# Side-chain replacements in a nanobody designed against a Mycoplasma pneumoniae EIIA protein

A tyrosine on a helix, with a second tyrosine in the loop just beyond it, marks the site examined here on the ascorbate-specific PTS system EIIA component of Mycoplasma pneumoniae. The site also includes histidines, aliphatic side chains and charged residues. The binder is a 121-residue nanobody.

Target sequence: MTKLDFKAVLKQHHTVRLHQTAQDWKQAIQLCIHPLIAAKLVQPAYFDDILKSVAQYGPYFIIAENVAMPHAQNNGTVQQNCFSLVTLKEPVYFDNDPRPVRLLIGLAATSAAIHTTEALPQIAALVEDTQVVKDLLDCCDETSLFAVIDRVNLHKYLT

Starting nanobody sequence: QVQLVESGGGVVQPGRSLRLSCAASGFIFRLSPVGWYRQAPGKQRELVARIGPGGSNTNYADSVKGRFTISRDNSKNTMYLQMNSLKPEDTAVYYCAANPDGSPFFDDLHWGQGTQVTVSS

Backbone model:
Amino acid sequence: MTKLDFKAVLKQHHTVRLHQTAQDWKQAIQLCIHPLIAAKLVQPAYFDDILKSVAQYGPYFIIAENVAMPHAQNNGTVQQNCFSLVTLKEPVYFDNDPRPVRLLIGLAATSAAIHTTEALPQIAALVEDTQVVKDLLDCCDETSLFAVIDRVNLHKYLT
Amino acid sequence: QVQLVESGGGVVQPGRSLRLSCAASGFIFRLSPVGWYRQAPGKQRELVARIGPGGSNTNYADSVKGRFTISRDNSKNTMYLQMNSLKPEDTAVYYCAANPDGSPFFDDLHWGQGTQVTVSS
């Protein structure tokens, strides 16, 4: 089966946004999801679904300091498997959570199976090394960003 | 295969403490929200506590707030529930639960076999 490719999706749909400014966590999620909406990869309701999930469960997708992966269950709003990548100049904070977030990896999968077996393993491999995260945050252009991504074995946890 | 194995249950007197453990395998534990549920005889299964992937973002049922503490050790793929000031009303089978897709959504929760906690004088 052709695997979902993190780098290829980011390039194909132009969903990288570096050194952005967000006044709060909602704007940070909007920066992350809006490119996916604009490319017609997800419907606008996908953003609302993420906000509803945060309201119900808290920021369940902060997976380490500086790293969040905004996503929601696909309720018919995900048209194609996709990723976005946003870095922020200054961190944002979720309510009642002291963890800063500067790297947001937007995630939408058309099925739970693809989410679990293809998308999550690539994100896990990318962000497990804190030096890789620091290097991603320092990138000022896409050429340097993709060079950092190329140093990582994104297939490490794929089966 | 997703596996969740609870341990640490037992019989204790009111006011005492127990610590439950849940060993997880078969999915990327550190990216998954995980939680504890309980079911008393003749009752519906209910949420006790939930914890996000990074070890923060905890949620507790009102009946256990201030007495129970959920925690996780991602390096050991293990979740814990520290249960202090136990009451007879806490008597139940306790289950660990996870959604392997990393979402806290209920449709695809996987469950352990459960561990019995009995609080009696």
């Amino acid at each position: 089966m052709t695997k979902l490719d993190f780098k290829a999706v980011l390039k194909q749909h132009h969903t990288v946004r570096l050194h952005q400014t967000a006044q709060d966590w909602k704007q940070a999620i909007q920066l992350c999801i809006h490119p996916l909406i604009a490319a017609k990869l997800v419907q606008p309701a996908y953003f609302d679904d993420i906000l509803k999930s945060v309201a119900q469960y808290g920021p369940y997708f902060i997976i380490a300091e500086n790293v969040a992966m905004p996503h929601a269950q696909n309720n018919g709003t995900v048209q194609q498997n996709c990723f976005s990548l946003v870095t922020l100049k200054e961190p944002v904070y979720f309510d009642n959570d002291p963890r800063p977030v500067r790297l947001l990896i937007g995630l939408a999968a058309t099925s739970a199976a693809i989410h679990t077996t293809e998308a999550l393993p690539q994100i896990a491999a990318l962000v497990e090394d804190t030096q890789v995260v620091k290097d991603l945050l320092d990138c000022c252009d896409e050429t340097s960003l993709f060079a950092v991504i190329d140093r990582v074995n994104l297939h490490k946890y794929l089966t | 295969q997703v596996q969740l194995v609870e341990s640490g249950g037992g019989v204790v007197q009111p006011g005492r403490s127990l610590r439950l453990s849940c060993a997880a395998s078969g999915f990327i534990f550190r990216l998954s929200p995980v939680g504890w549920y309980r079911q008393a005889p003749g009752k519906q299964r209910e949420l006790v506590a939930r914890i996000g992937p990074g070890g923060s973002n905890t949620n507790y049922a009102d009946s256990v707030k201030g007495r129970f503490t959920i925690s996780r050790d991602n390096s050991k793929n293990t979740m814990y529930l520290q249960m202090n000031s136990l009451k007879p009303e806490d008597t139940a089978v306790y289950y660990c639960a996870a959604n392997p897709d990393g979402s806290p959504f209920f449709d695809d929760l996987h469950w352990g076999q459960g561990t019995q906690v009995t609080v009696s004088s």

All structures and effects on binding are computed predictions, not measurements. Numbering is sequential along each chain and follows no antibody scheme. Every replacement is in the binder, and each mutant is made from and compared with the best design so far, initially the starting nanobody.

## Arg30Met, Asp101Phe and Phe105Tyr

The predicted effect of Arg30Met, Asp101Phe and Phe105Tyr is to reduce binding. In CDR3, Tyr105 adds hydrogen bonds to the backbone of target Ala72 and Gln73, while Phe101 keeps a backbone hydrogen bond to target His115. In CDR1, Met30 gives up the salt bridge to target Glu128, and CDR2 also loses contacts. These losses may outweigh the gains.

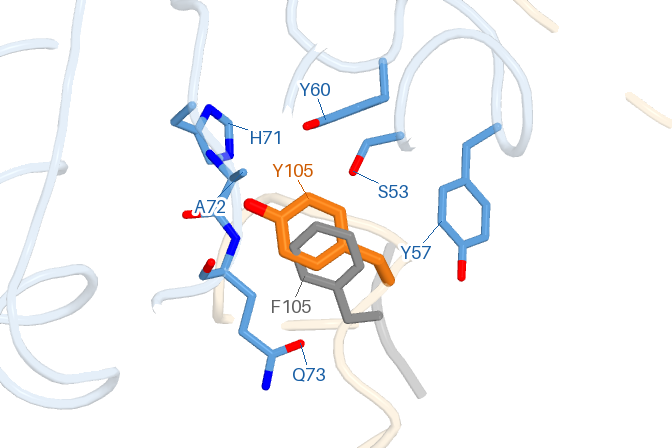
Phe105Tyr near target Tyr57, Ala72 and Gln73, with the old side chain gray, the new one orange and target residues blue. In every panel, a dashed line is a polar contact in that particular model; some don't hold up in repeat predictions, and the text doesn't count them.

## Gly54Phe, Asn59Trp and Gly102Gln

In the Gly54Phe, Asn59Trp and Gly102Gln mutant, predicted binding is diminished. The original residues, in CDR2 and CDR3, only graze the target. All three replacements add bulk, but the mutant cannot be placed reliably, so contacts offer no explanation.

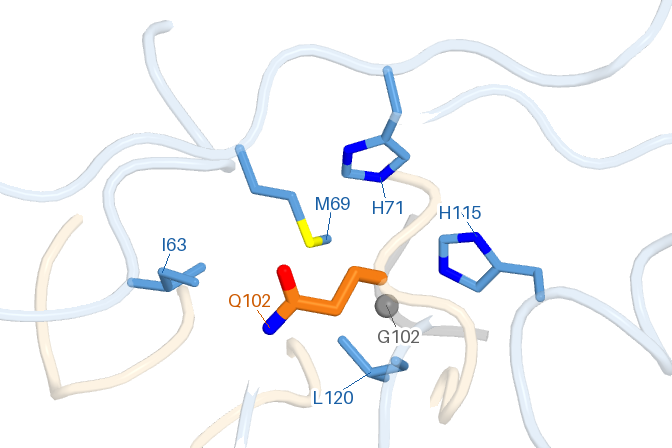
Gly102Gln with target Ile63, His71 and Leu120.

## Pro100Thr, Asp101Leu and Pro104Leu

With Pro100Thr, Asp101Leu and Pro104Leu on the binder, predicted binding is far down against the starting design. Originally, Asp101 meets target His115 and Pro104 rests on target Tyr57 and Tyr60. No dependable binding geometry emerges for the mutant; removing two prolines may loosen CDR3.

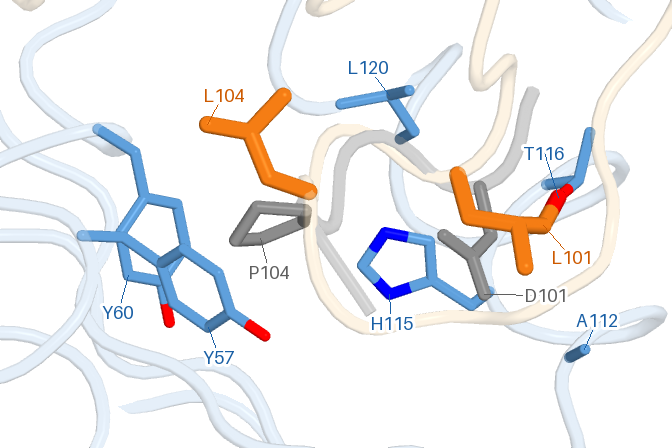
Asp101Leu and Pro104Leu with target Tyr57, Tyr60 and His115.

## Asn57Met and Gly102Ile

Asn57Met and Gly102Ile are predicted to enhance binding. Ile102 reaches target Ile63, a hydrophobic contact that glycine has no side chain to make. Met57 in CDR2 loses the asparagine's hydrogen bond to the backbone of target Tyr57. The binder also shifts, and its Asp101 gains hydrogen bonds to target His115 and Thr116, so the benefit may be distributed. Both replacements are carried forward.

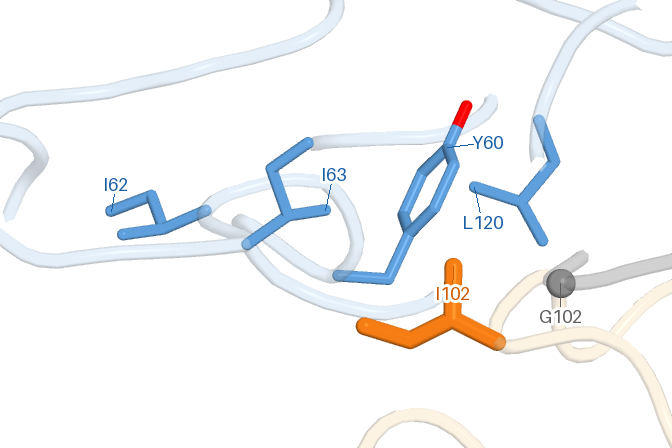
Gly102Ile with target Tyr60, Ile63 and Leu120.

## Arg30Met, Gly52Arg and Phe105Arg

In the Arg30Met, Gly52Arg and Phe105Arg mutant, predicted binding is enhanced. Met30 lies against target Glu128 in place of a salt bridge, Arg105 keeps only target Tyr57 among the phenylalanine's partners, and Arg52 in CDR2 approaches the like-charged target Arg99. These changes do not readily explain the gain, but the binder moves, bringing its Leu31 onto target Ala124 and its Pro53 onto target Ile63. All three replacements are retained.

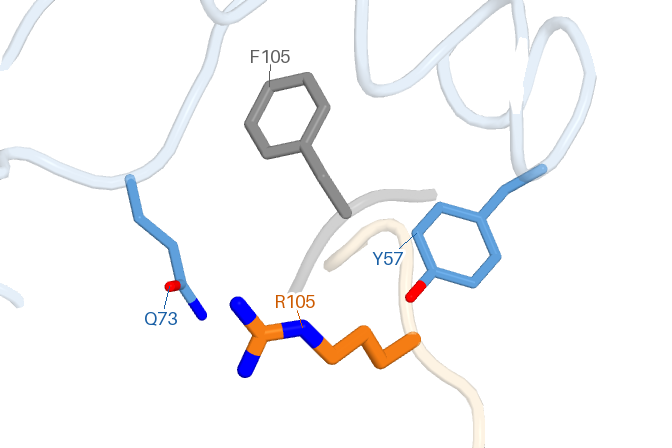
Phe105Arg with target Tyr57 and Gln73, the previous binder superimposed on the new pose.

## Met57Asn and Ile102Leu

With Met57Asn and Ile102Leu, predicted binding is down against the best design so far. The shorter Asn57 loses the methionine's packing against target Pro98 and Arg99. Leu102 keeps the backbone hydrogen bond to target His71, but its packing moves from target His71 and Leu120 to Ile63. Binder Leu31 also leaves target Leu120, suggesting poorer coverage of that hydrophobic residue.

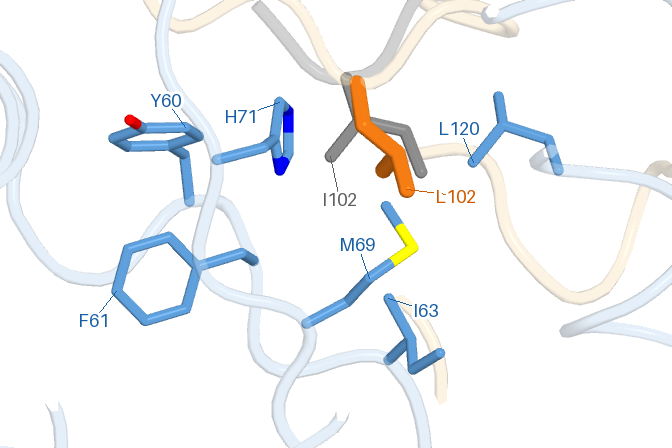
Ile102Leu with target Ile63, His71 and Leu120.

## Gly55Ser, Thr58Ala and Ile102Leu

The prediction for Gly55Ser, Thr58Ala and Ile102Leu is reduced binding. In CDR2, Ser55 meets target Arg99 as binder Met57 loses it, while position 58 makes no lasting contact before or after. Leu102 again trades packing on target His71 and Leu120 for Ile63.

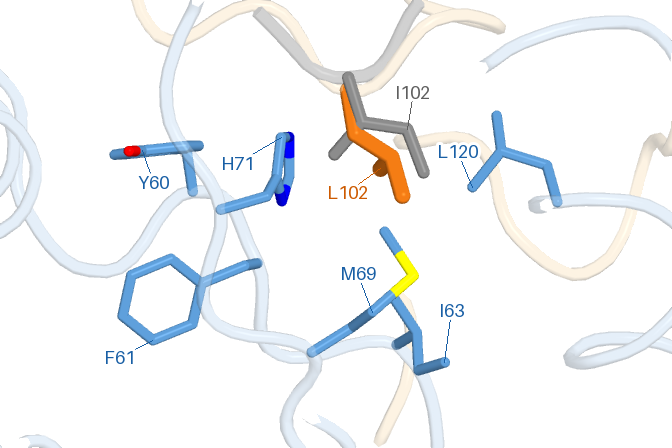
Ile102Leu with target Tyr60, Ile63 and His71.

## Pro33Asp and Ile102Leu

In the Pro33Asp and Ile102Leu mutant, computed binding is diminished. Leu102 touches target Ile63, Met69 and His71 but not Leu120. Neither residue at CDR1 position 33 engages the target steadily, so any effect there is probably indirect. Binder Pro53 and Met57 lose packing against target Ile63 and Pro98, respectively.

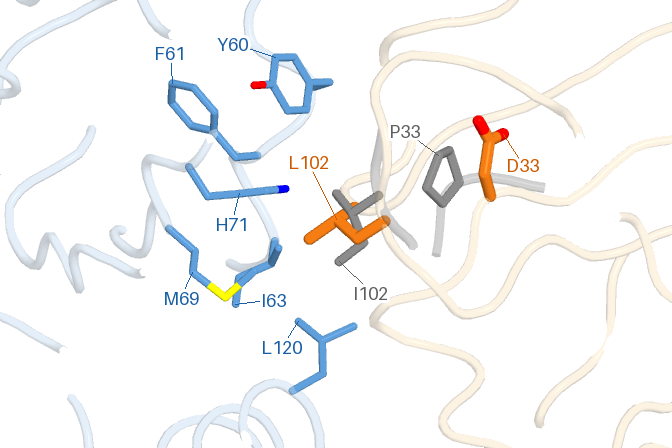
Ile102Leu and Pro33Asp with target Ile63, Met69 and His71.

## Met57Tyr, Ser103Asn and Pro104Ile

With Met57Tyr, Ser103Asn and Pro104Ile, predicted binding falls far below the best design so far. The binder's new tyrosine hydrogen-bonds to the backbone of target Asn96, and position 103 remains peripheral. Ile104 exchanges target Tyr60 for Gln73, and binder Ile102 stops packing against target His71, consistent with a disturbed CDR3.

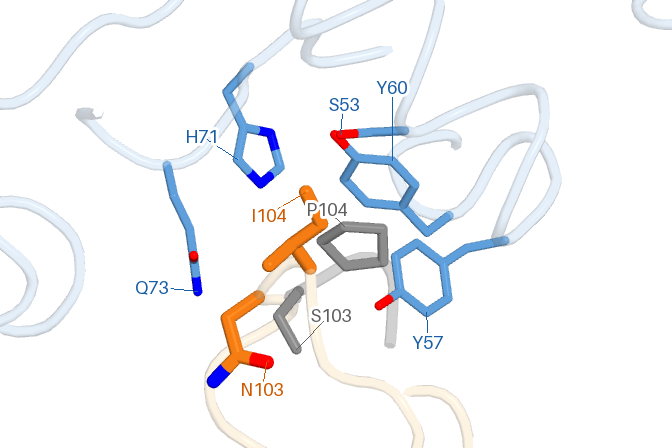
Pro104Ile and Ser103Asn with target Tyr57, Tyr60 and Gln73.

## Met57Ser, Asp101Arg and Ile102Leu

Met57Ser, Asp101Arg and Ile102Leu are predicted to leave binding about the same, and are not kept. Ser57 relinquishes target Pro98 and Arg99, and Leu102 turns to target Ile63. Arg101 adds packing against target His115, which may compensate. Its hydrogen bond to that histidine involves the backbone and survives the charge reversal.

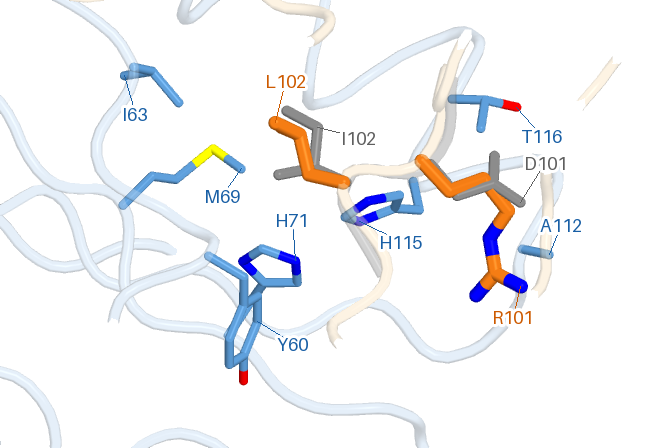
Ile102Leu and Asp101Arg with target Ile63, His71, His115 and Thr116.

## Ile28Phe, Pro53Lys and Arg105Trp

In the Ile28Phe, Pro53Lys and Arg105Trp mutant, predicted binding is greatly diminished. Trp105 spreads across target Tyr57, Tyr60 and His71 through Gln73, but the binder shifts. Phe28 moves from target Pro121 and Tyr157 to Ala124 and Glu128, Lys53 leaves target Ile63 for Tyr60, and binder Leu31 loses target Leu120 and Ala124. Broad aromatic contact apparently cannot offset the displaced CDR1 packing.

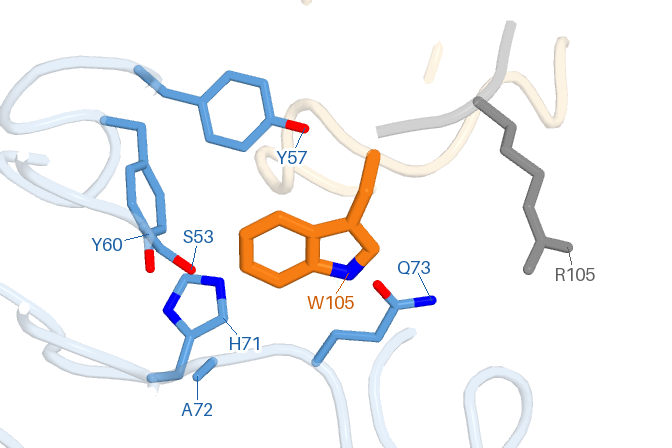
Arg105Trp with target Tyr57, Tyr60 and His71, the previous binder superimposed on the new pose.

## Met30Ser and Ile102Leu

With Met30Ser and Ile102Leu on the binder, predicted binding is down. Serine seems too short to maintain the methionine's contact with target Glu128. Leu102 lies against target Ile63 and His71, but both it and binder Leu31 lack the previous packing against target Leu120.

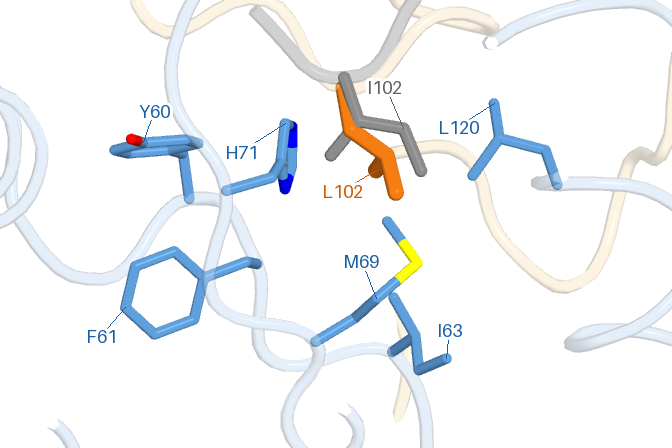
Ile102Leu with target Ile63, Met69, His71 and Leu120.

## Met57Thr, Asn99Asp and Arg105Glu

The prediction for Met57Thr, Asn99Asp and Arg105Glu is essentially unchanged binding, and the mutant is not adopted. Thr57 replaces packing with a hydrogen bond to target Arg99, while binder position 99 stays without steady contact. Glu105 rests on target Tyr57 as arginine does, suggesting that this contact depends little on charge.

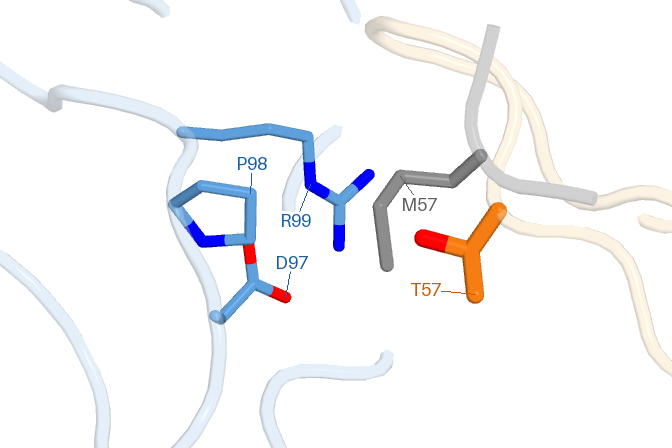
Met57Thr with target Asp97, Pro98 and Arg99.

## Pro53Gln, Ser103Val and Pro104Leu

In the Pro53Gln, Ser103Val and Pro104Leu mutant, modelled binding is diminished. Gln53 keeps the proline's contacts, and Val103 gains packing against target Tyr60, His71, His115 and Leu120. In the shifted complex, however, Leu104 leaves target Ser53, Tyr57 and Tyr60, and the backbone hydrogen bonds of binder Asp101 and Ile102 disappear. These anchors may matter more than the added packing.

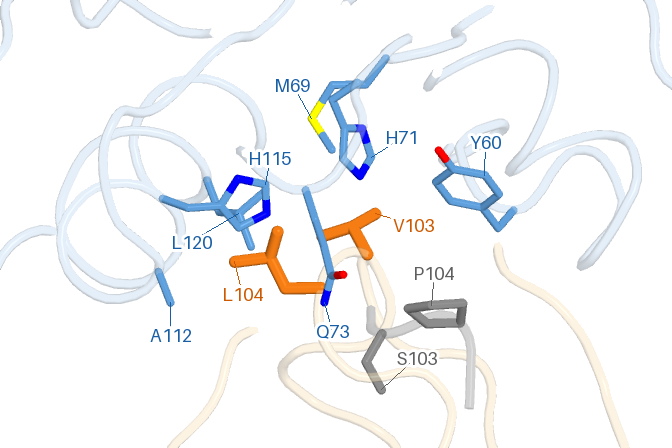
Pro104Leu and Ser103Val with target Tyr60, His71 and His115, the previous binder superimposed on the new pose.

## Arg52Asp and Pro104Val

With Arg52Asp and Pro104Val, predicted binding is far down against the best design so far. Asp52 turns a like-charge approach to target Arg99 into a salt bridge. Yet Val104 loses target Ser53, and binder Ile28, Ile102 and Arg105 lose target Pro121, Leu120 and Tyr57, respectively. Better charge pairing appears insufficient against such widespread losses.

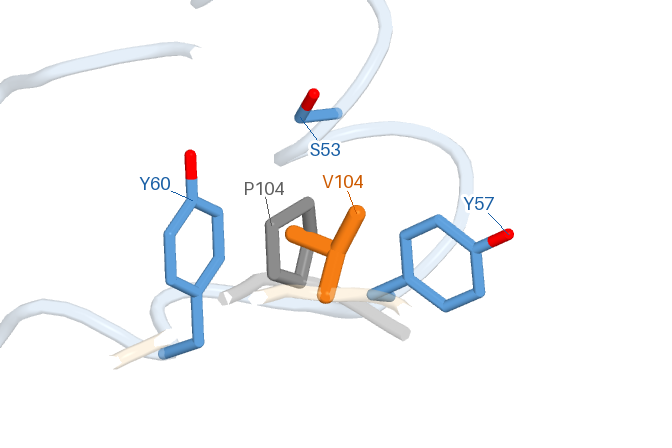
Pro104Val with target Ser53, Tyr57 and Tyr60.

## Pro100Val and Pro104Met

Pro100Val and Pro104Met are predicted to reduce binding sharply. Position 100 remains marginal, and Met104 keeps the proline's partners while adding target Ala72. Although CDR2 loses some packing, the contacts hardly explain so large a drop. Proline's restraint on the backbone may be what is missing.

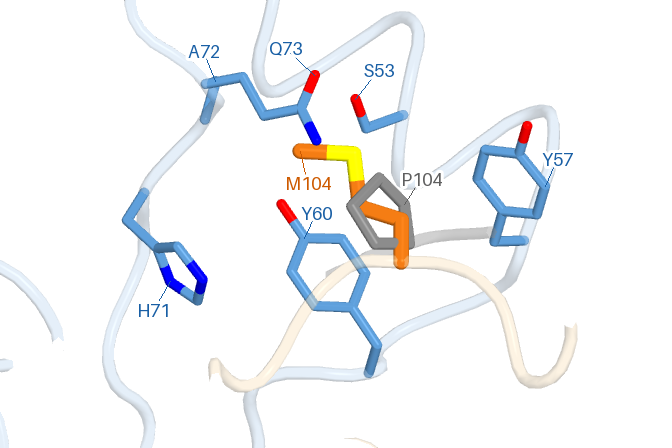
Pro104Met with target Ser53, Tyr57, Tyr60 and Ala72.

## Pro53Phe, Gly54Tyr and Ile102Asn

In the Pro53Phe, Gly54Tyr and Ile102Asn mutant, predicted binding is greatly diminished. The new aromatic rings cover the target loop from Pro59 to Ala64, but position 53 loses its backbone hydrogen bond to target Arg99. Asn102 holds target His71 while exchanging Leu120 for Met69; a polar amide may suit these largely hydrophobic surroundings poorly.

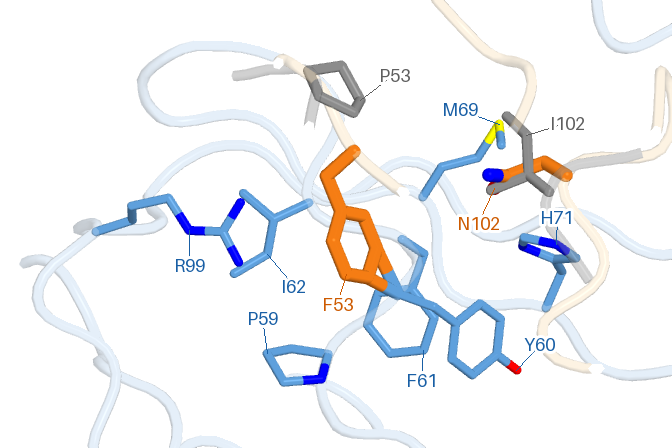
Ile102Asn and Pro53Phe with target Pro59, Tyr60, Met69 and His71.

## Met57Asn, Ile102Leu and Phe106Pro

With Met57Asn, Ile102Leu and Phe106Pro, predicted binding is up against the best design so far. Pro106 settles on target Tyr57, whereas Phe106 has no steady contact, and binder Arg105 leaves that tyrosine to hydrogen-bond with target Gln73. Asn57 touches target Arg99, and Leu102 keeps the backbone hydrogen bond to target His71.

Met57Asn and Ile102Leu without the proline lower predicted binding in the same parent, so Phe106Pro makes the difference in this background. Its ring may both fit the tyrosine and stiffen CDR3. All three replacements are carried forward.

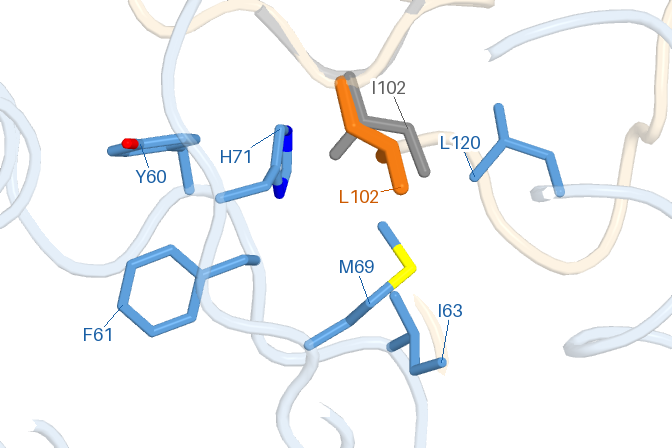
Ile102Leu with target Tyr60, Met69 and His71.

## Arg52Ser, Ser56Lys and Asn57Gln

The predicted effect of Arg52Ser, Ser56Lys and Asn57Gln is to reduce binding. Ser52 loses the arginine's salt bridge to target Asp97 and its packing against target Arg99, and Gln57 moves from target Arg99 to Pro98. Binder Leu31 also loses target Leu120. A new salt bridge from Lys56 to target Glu65 apparently does not compensate.

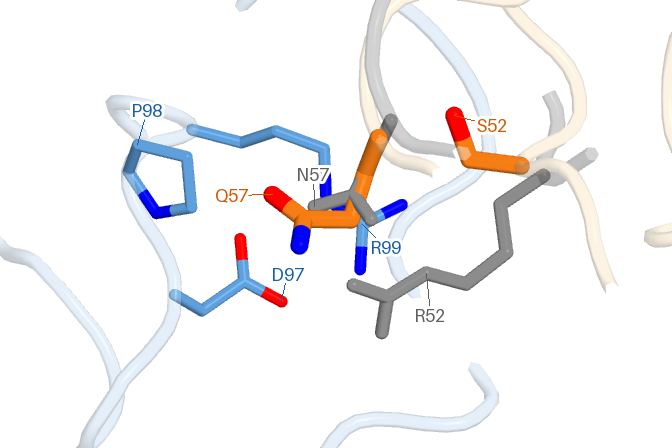
Asn57Gln and Arg52Ser with target Asp97, Pro98 and Arg99.

## Arg30Met, Gly52Arg, Gly102Leu, Phe105Arg and Phe106Pro together

The best design overall carries these five replacements, with position 57 restored to asparagine. Its predicted binding is far better than that of the starting nanobody, and its interface is modelled with moderate confidence.

Final sequence: QVQLVESGGGVVQPGRSLRLSCAASGFIFMLSPVGWYRQAPGKQRELVARIRPGGSNTNYADSVKGRFTISRDNSKNTMYLQMNSLKPEDTAVYYCAANPDLSPRPDDLHWGQGTQVTVSS

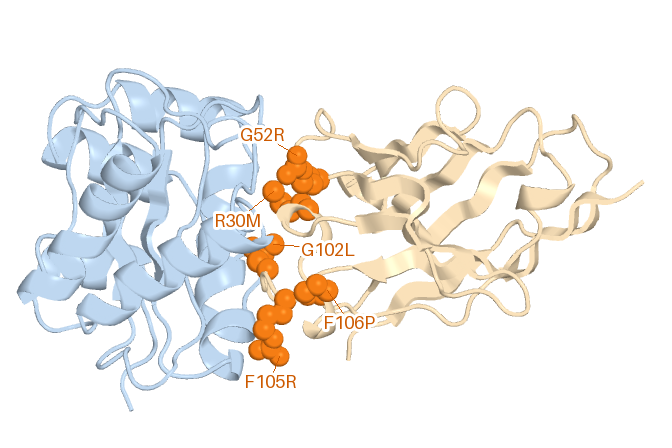
The whole final complex, with the target pale blue, the binder pale orange and side chains that differ from the start as orange spheres.

## What the predictions favor against this target

In CDR3, the predictions favor prolines against the target's tyrosines: Pro104 on target Ser53, Tyr57 and Tyr60, and Pro106 on target Tyr57. Binder positions 101 and 102 supply backbone hydrogen bonds to target His115 and His71. An aliphatic side chain appears to suit position 102, although leucine shows no independent advantage over isoleucine. Positions 101 and 105 tolerate either charge in the combinations examined.

In CDR1, the favored design places hydrophobic Ile28 on target Pro121 and Tyr157, Leu31 on target Ile63, Leu120 and Ala124, and the long Met30 against target Glu128. In CDR2, it has compact Pro53 on target Ile63 and Arg52 paired with target Asp97. Because replacements come in groups, most of these preferences are inferences.

The predictions argue most consistently against replacing binder Pro104, since every mutant lacking it fares worse. They also disfavor bulky side chains or new salt bridges when these come at the expense of CDR1 packing or the seating of CDR3.